Side-chain requirements of a minibinder against a Saccharothrix transcriptional regulator

The target is a transcriptional regulator from Saccharothrix, possibly a single domain of a larger protein. Its binding site is a largely hydrophobic patch of helix and loop, bordered by charged residues.

Target sequence: MTGYTIRLRTIPFAKAMLLAGFRSDYVLSKAMGVNRTTVTRVRTGELNPGAAFVAGALTALSPLDFDDLFEIVRP

Starting sequence of the 92-residue minibinder: MSRLRDFRRRLRKLLRKVKAFKESLRRGGPPHGSPPPGMSYDELKSAIRSFLQEVRNASSSSSPSDDDDDEIDAFKFFARLLIRKLRRIAAA

Folding the sequences together gives this model.
């Protein structure tokens, strides 16, 4: 598979969770409406964030925007 | 009222103000039905720098828990990020 993908900025994301008051992957996953294992795997780099993850993160961690939390890369 | 909760609220306001500043440069006028006009570049820069200094003073004057240190670090991180974002917006 080629083309562009989205990568999580792991350190900014972790700090954004603290800014928003989400103290665990579980609490964040409830706020985002995604499985806790999805949050954990994305944060460890095991899984690239998909559309639902991105949308949920931008909603839950507002007013941070896409460039604060994610980057577009070509693998 | 927690000082950390106060810092969090103020940083979130600054994030929104920087987003509004960027949008005002793209449009040339205030949005329909919007609240009073936003801050200028110099006012935003000064507010962010003042906020960052307050956060630094809080971290140097106390022996907080590891959790408090993590939150303080996050506030410093985003205050510095906002200064960089503001410079990029103004340079565009």
């Amino acid at each position: 598979m080629t083309g562009y993908t989205i990568r999580l900025r792991t350190i900014p994301f972790a700090k954004a969770m603290l800014l928003a008051g989400f103290r665990s992957d579980y609490v964040l996953s409830k706020a985002m409406g995604v499985n806790r294992t999805t949050v954990t795997r994305v944060r460890t780099g095991e899984l690239n964030p998909g559309a639902a993850f991105v949308a949920g993160a931008l909603t839950a961690l507002s007013p941070l925007d896409f460039d604060d939390l994610f980057e577009i890369v070509r693998p | 009222m927690s000082r950390l909760r106060d810092f969090r609220r103020r940083l979130r306001k600054l994030l929104r103000k920087v987003k509004a500043f960027k949008e005002s440069l793209r449009r040339g006028g205030p949005p329909h039905g919007s609240p009073p006009p936003g801050m200028s570049y110099d006012e935003l820069k000064s507010a962010i720098r003042s906020f960052l200094q307050e956060v630094r003073n809080a971290s140097s004057s106390s022996s907080p828990s590891d959790d408090d240190d993590d939150e303080i670090d996050a506030f410093k991180f985003f205050a510095r990020l906002l200064i960089r974002k503001l410079r990029r917006i103004a340079a565009a």

The binder's first helix meets the target's Leu19 and the loop from Ser62 to Leu64. Its third helix lies along the target helix bearing Pro12, Lys15, Ala16, Leu18 and Leu19, and also reaches Asp65 and Asp68. All structures and effects described here come from computational prediction, not from measurement. Each round mutates the current lead, initially the starting design, and is judged against it.

The opening round makes Leu11His in the first helix, where the leucine rests against the target's Leu19. With this mutation, predicted affinity falls sharply. No reliable bound arrangement emerges, perhaps because a polar ring is poorly suited to a hydrophobic position.

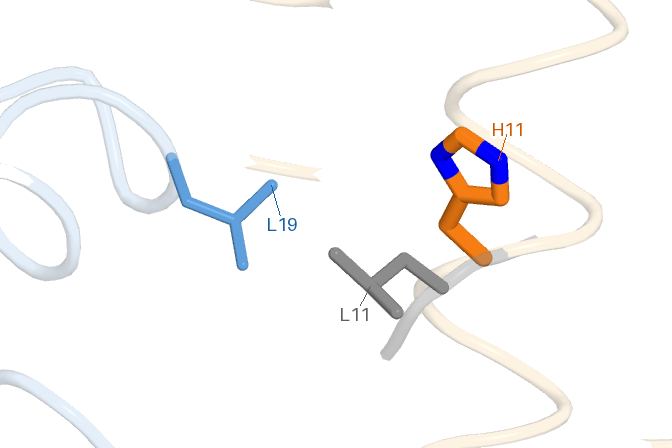
Leu11His beside the target's Leu19, with the old side chain in gray, the new one in orange and the target in blue. Each close-up shows one of several predicted models, with close polar atoms joined by dashes; the discussion ignores those that don't recur across predictions.

Round two tests Lys19Leu + Phe78Trp. The binder's Lys19, in the first helix, grazes the target's Pro63, while Phe78, in the third, sits among the target's Lys15, Ala16, Leu19 and Leu64. The pair yields a binder predicted to grip less firmly. The leucine settles against Pro63, the tryptophan extends to Pro12 and Asp68, and the binder's Glu71 forms a salt bridge with the target's Arg23. These additions do not explain the decline, although the larger ring may fit awkwardly.

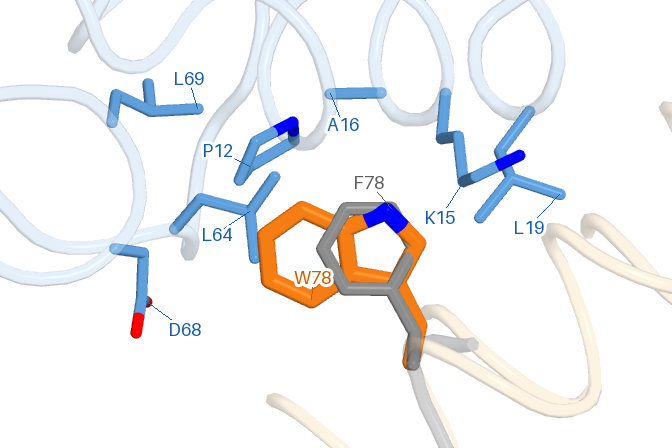
Phe78Trp among the target's Pro12, Lys15, Ala16, Leu19, Leu64 and Asp68.

Phe77His alters a third-helix ring that covers the target's Pro12 and Lys15. The prediction suggests a much less potent binder. Histidine keeps Lys15 but loses Pro12, and new contacts from the binder's Arg8 and Glu71 to the target's Leu18 do not compensate. The proline probably needs a broader, less polar ring against it.

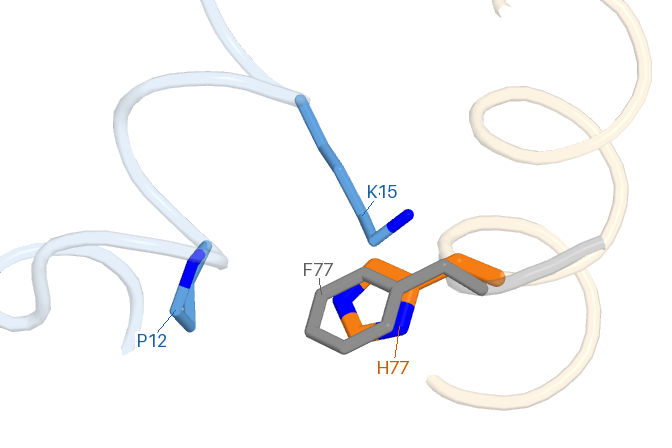
Phe77His with the target's Pro12 and Lys15.

Phe75Leu replaces another third-helix ring, this one touching the target's Leu19. Its predicted effect is to improve binding greatly, and the variant becomes the current lead. Leucine retains the contact while its surroundings shift: the binder's Ala74 trades the target's Leu18 for Leu19, Glu71 reaches Leu18, and Leu11 leaves Leu19. The smaller hydrophobic side chain plausibly lets the helix seat more comfortably.

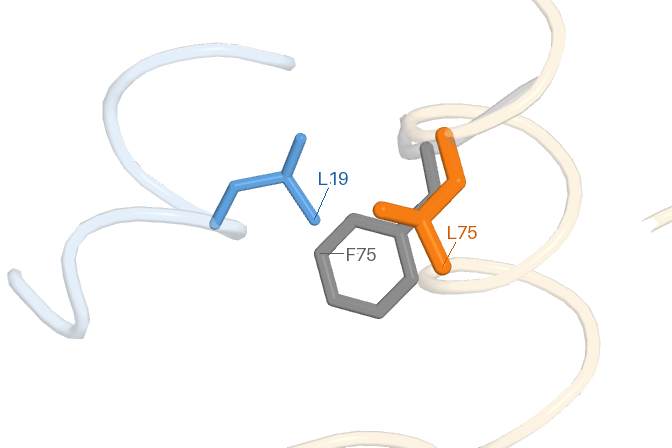
Phe75Leu next to the target's Leu19.

Round five introduces Arg16Phe in the first helix, where the arginine leans on the target's Pro63. Computed affinity stays about where it was. Phenylalanine makes the same contact, which suggests that the positive charge matters little here.

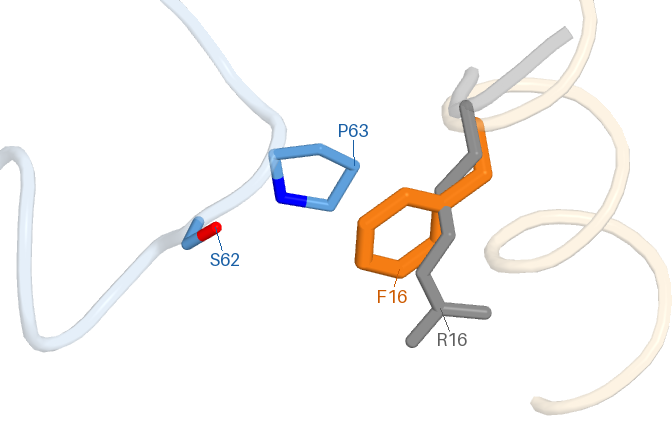
Arg16Phe near the target's Ser62 and Pro63.

Leu15Phe + Phe78Met changes both helices. The binder's Leu15 touches the target's Pro63 and Leu64, and Phe78 now spans Pro12, Lys15, Ala16, Leu19 and Leu64. The resulting binder is expected to grip more firmly and takes over as the current lead. Phe15 keeps only Leu64, and Met78 keeps Lys15, Leu19 and Leu64. Nearby, the binder's Phe77 gains the target's Ile11, Leu81 gains Pro12, and Lys85 lies closer against Asp68. Moving the ring between helices may improve the fit around Leu64, but this round cannot apportion the credit.

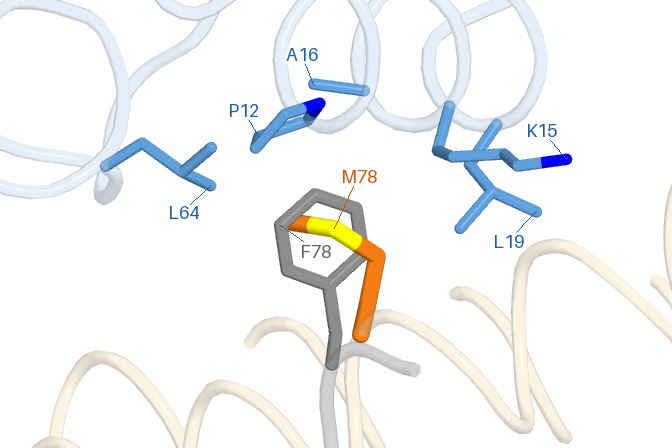
Phe78Met among the target's Pro12, Lys15, Ala16, Leu19 and Leu64.

In Arg16His + Phe77Tyr, the replaced arginine contacts the target's Pro63, and the phenylalanine contacts Ile11, Pro12 and Lys15. The model suggests a binder of roughly equal potency, so the current lead stands. Both new residues preserve these contacts. Unlike histidine at position 77, tyrosine retains the six-membered ring, which is probably what Pro12 requires.

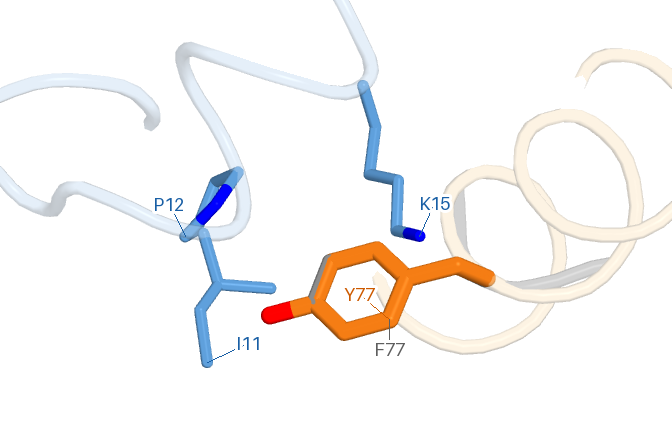
Phe77Tyr with the target's Ile11, Pro12 and Lys15.

Round eight combines Arg16His + Pro31Leu, changing the residue on the target's Pro63 and a loop proline with no lasting target contact. The pair does essentially nothing to predicted binding. His16 stays on Pro63, joined by the binder's Phe15, and Leu31 remains uninvolved, so both positions appear tolerant.

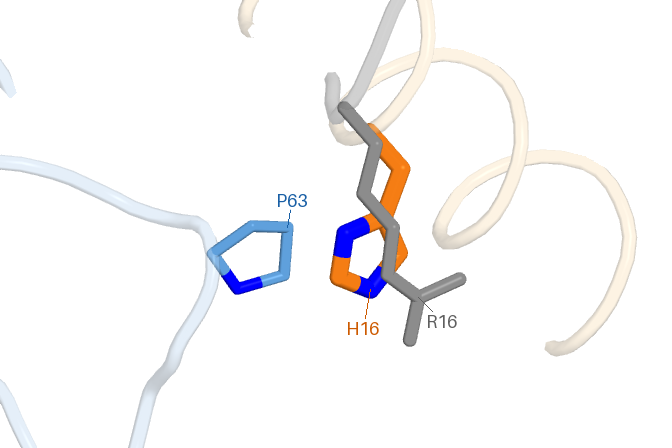
Arg16His beside the target's Pro63.

Ala74Val enlarges a small third-helix residue lying against the target's Lys15 and Leu19. Modelled affinity drops steeply. Valine adds Leu18, but the binder's Leu75 loses the target's Leu19, Arg12 moves from Pro63 to Leu19, and Leu11 returns to Leu19. The binder's Arg8 also approaches the like-charged Arg23 of the target. The added bulk seems to wedge the helix out of position.

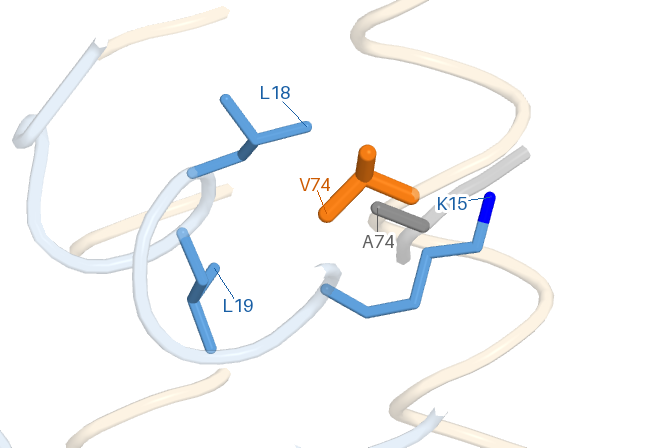
Ala74Val against the target's Lys15, Leu18 and Leu19.

Met78Phe + Ala92Gln restores the ring where methionine meets the target's Lys15, Leu19 and Leu64, and alters the binder's terminal residue, which has no stable partner. This binder is predicted to hold about as firmly as the current lead, which is retained. Phe78 recovers Pro12 and Ala16, and Phe15 touches Pro63, while Leu81 leaves Pro12 and Lys85 loses some contact with Asp68. Gln92 stays free. Either residue seems to serve at position 78, hinting that Phe15 mattered more in round six.

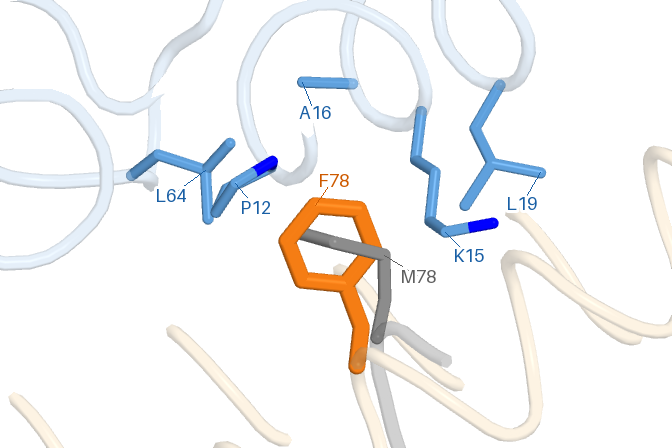
Met78Phe among the target's Pro12, Lys15, Ala16, Leu19 and Leu64.

Round eleven applies Ala74Leu + Lys85Glu to the third helix. The alanine adjoins the target's Lys15 and Leu19, and the lysine forms salt bridges with Asp65 and Asp68. Computation points to a far less potent binder. No dependable complex is found, and either mutation could be responsible: leucine may crowd a tight spot, and glutamate would be repelled by the aspartates.

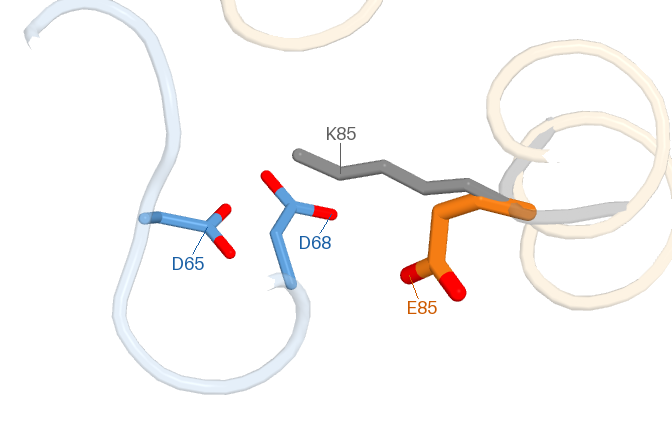
Lys85Glu, laid onto the earlier design's pose, near the target's Asp65 and Asp68.

Arg16Tyr + Asp70Leu replaces the arginine on the target's Pro63 and a third-helix aspartate that skims Leu18. Predicted binding is largely unaffected. The new residues behave like the old ones, as might be expected at the rim of an interface. The binder's Arg12 gains a hydrogen bond to the backbone of the target's Ser62, and its Asp73 pairs with the target's Lys15, without evident benefit.

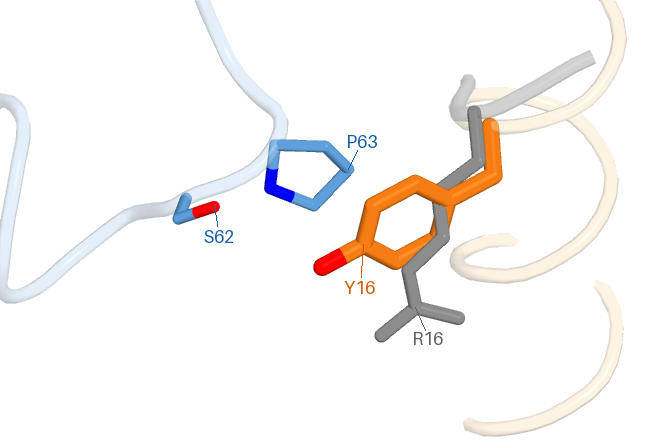
Arg16Tyr near the target's Ser62 and Pro63.

Arg16Glu + Lys85Met removes two positive charges, one beside the target's Pro63 and one paired with Asp65 and Asp68. Expected affinity falls a long way. Glu16 still touches Pro63, but Met85 forms no salt bridge and only brushes Asp68, and the binder's Leu81 slips off the target's Pro12. The lost ion pairs are the likelier cause, although an acid at position 16 may contribute.

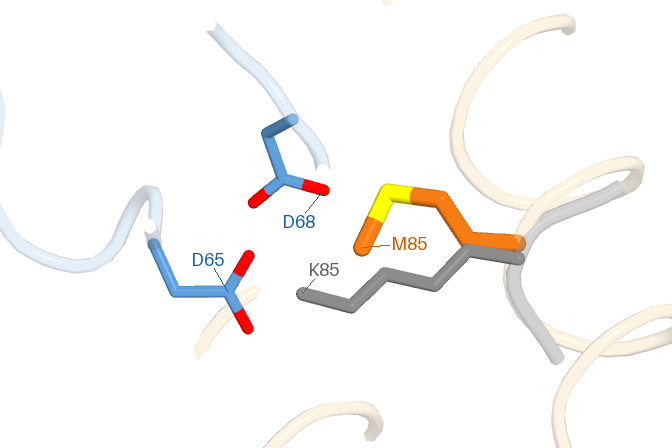
Lys85Met with the target's Asp65 and Asp68.

Round fourteen makes Arg12Leu + Ala74Trp, at a first-helix arginine touching the target's Pro63 and the alanine facing Lys15 and Leu19. The modelled grip is much weaker. Trp74 adds Leu18, the binder's Leu12 and Phe15 reach the target's Leu19, and its Lys19 engages Ser62 and Pro63. However, Leu75 and Met78 both lose Leu19, and Met78 also loses Leu64. As with valine, bulk at position 74 may displace the third helix, though the two mutations are not separated.

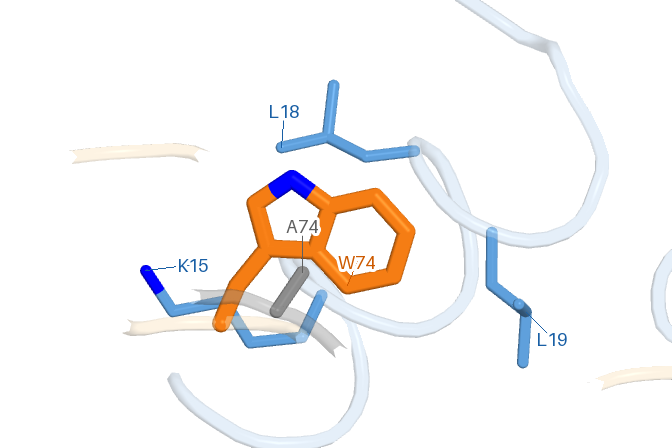
Ala74Trp against the target's Lys15, Leu18 and Leu19.

Arg8Glu + Phe15Leu acts on the first helix, where the arginine contacts the target's Leu19 and the phenylalanine contacts Leu64. By prediction, the binder becomes less potent. Glu8 keeps Leu19 and the restored leucine touches both Pro63 and Leu64, so the contacts offer no clear explanation. The result fits a preference for phenylalanine at position 15, but the charge reversal could also account for it.

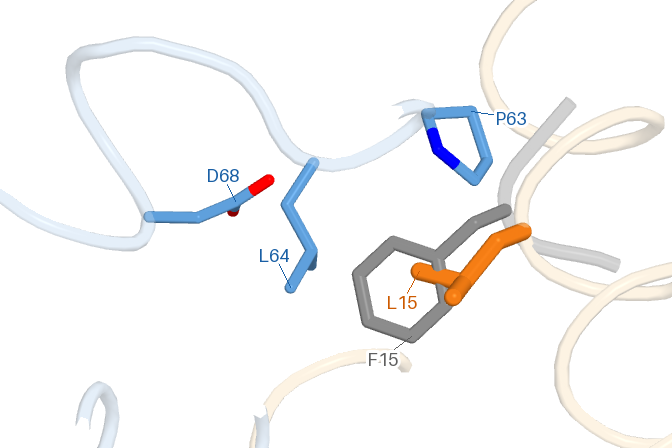
Phe15Leu near the target's Pro63, Leu64 and Asp68.

Arg12Gly + Leu75Ala shortens the side chains resting on the target's Pro63 and Leu19, respectively. The computed effect is to reduce binding. Both replacements scarcely reach their partners, and glycine may also loosen the first helix. Position 75 may therefore have a lower size limit, although either mutation could carry the cost.

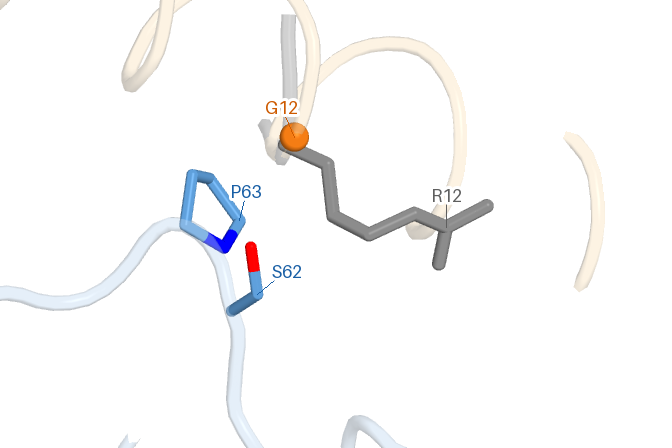
Arg12Gly near the target's Ser62 and Pro63.

Leu14Asp changes a first-helix leucine that makes no persistent contact with the target. Predicted affinity falls heavily. The model finds no convincing complex, possibly because the leucine supports the binder's own core, where a charge would disrupt the fold.

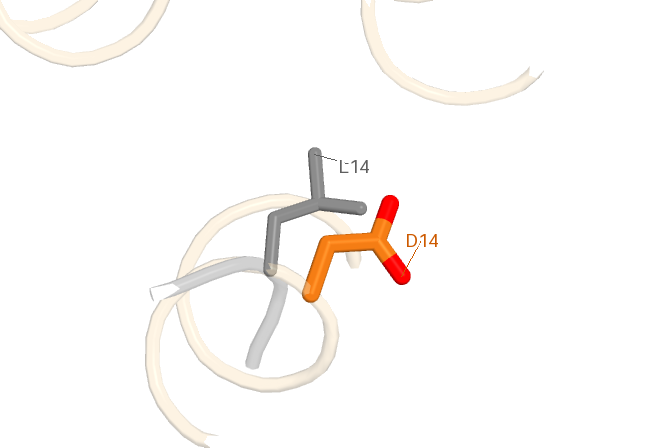
Leu14Asp, laid onto the earlier design's pose, with no target residue close enough to be drawn.

Asp70Gln revisits the third-helix aspartate that lightly touches the target's Leu18. The variant is predicted to grip about as firmly as the current lead. Glutamine makes the same glancing contact, consistent with a peripheral position.

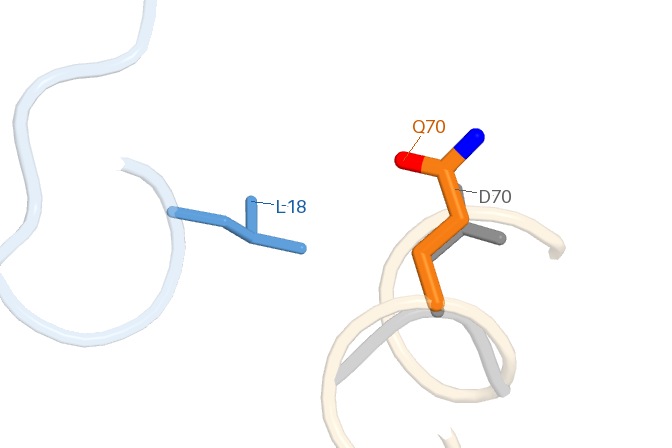
Asp70Gln beside the target's Leu18.

The best design overall is that of round six, carrying Leu15Phe + Phe75Leu + Phe78Met. Its interface is modelled with confidence, and it is predicted to bind far better than the starting design.

Final sequence: MSRLRDFRRRLRKLFRKVKAFKESLRRGGPPHGSPPPGMSYDELKSAIRSFLQEVRNASSSSSPSDDDDDEIDALKFMARLLIRKLRRIAAA

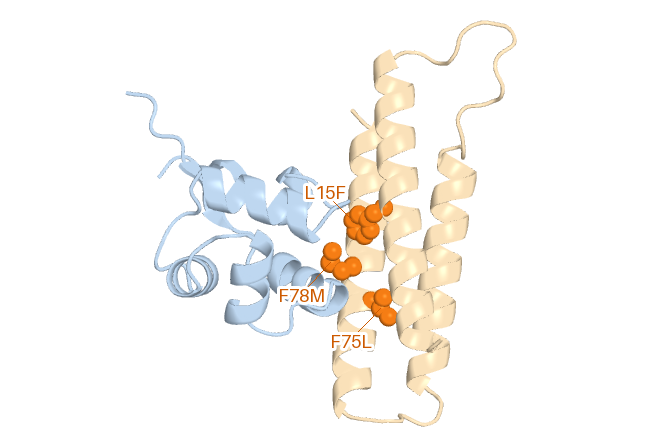
The final complex, with the target in pale blue, the binder in pale orange and the side chains that differ from the start as orange spheres.

The predictions favor a binder whose third helix fits closely over the target's Pro12, Lys15, Leu19 and Leu64. They call for alanine at binder position 74, leucine rather than phenylalanine at 75, phenylalanine or tyrosine at 77, and methionine or phenylalanine at 78. Lysine is preferred at 85, opposite the target's Asp65 and Asp68. In the first helix, phenylalanine at 15 appears useful against the target's Leu64, and the arginines at 8 and 12 are best kept, though none of these was tested alone. Position 16 accepts several aromatic residues, and positions 31, 70 and 92 tolerate the substitutions tried. The predictions disfavor extra bulk at 74, histidine at 77, loss of the positive charge at 85, and polar replacements for the leucines at 11 and 14. Against this target, a well-matched side-chain size appears to matter more than additional contacts.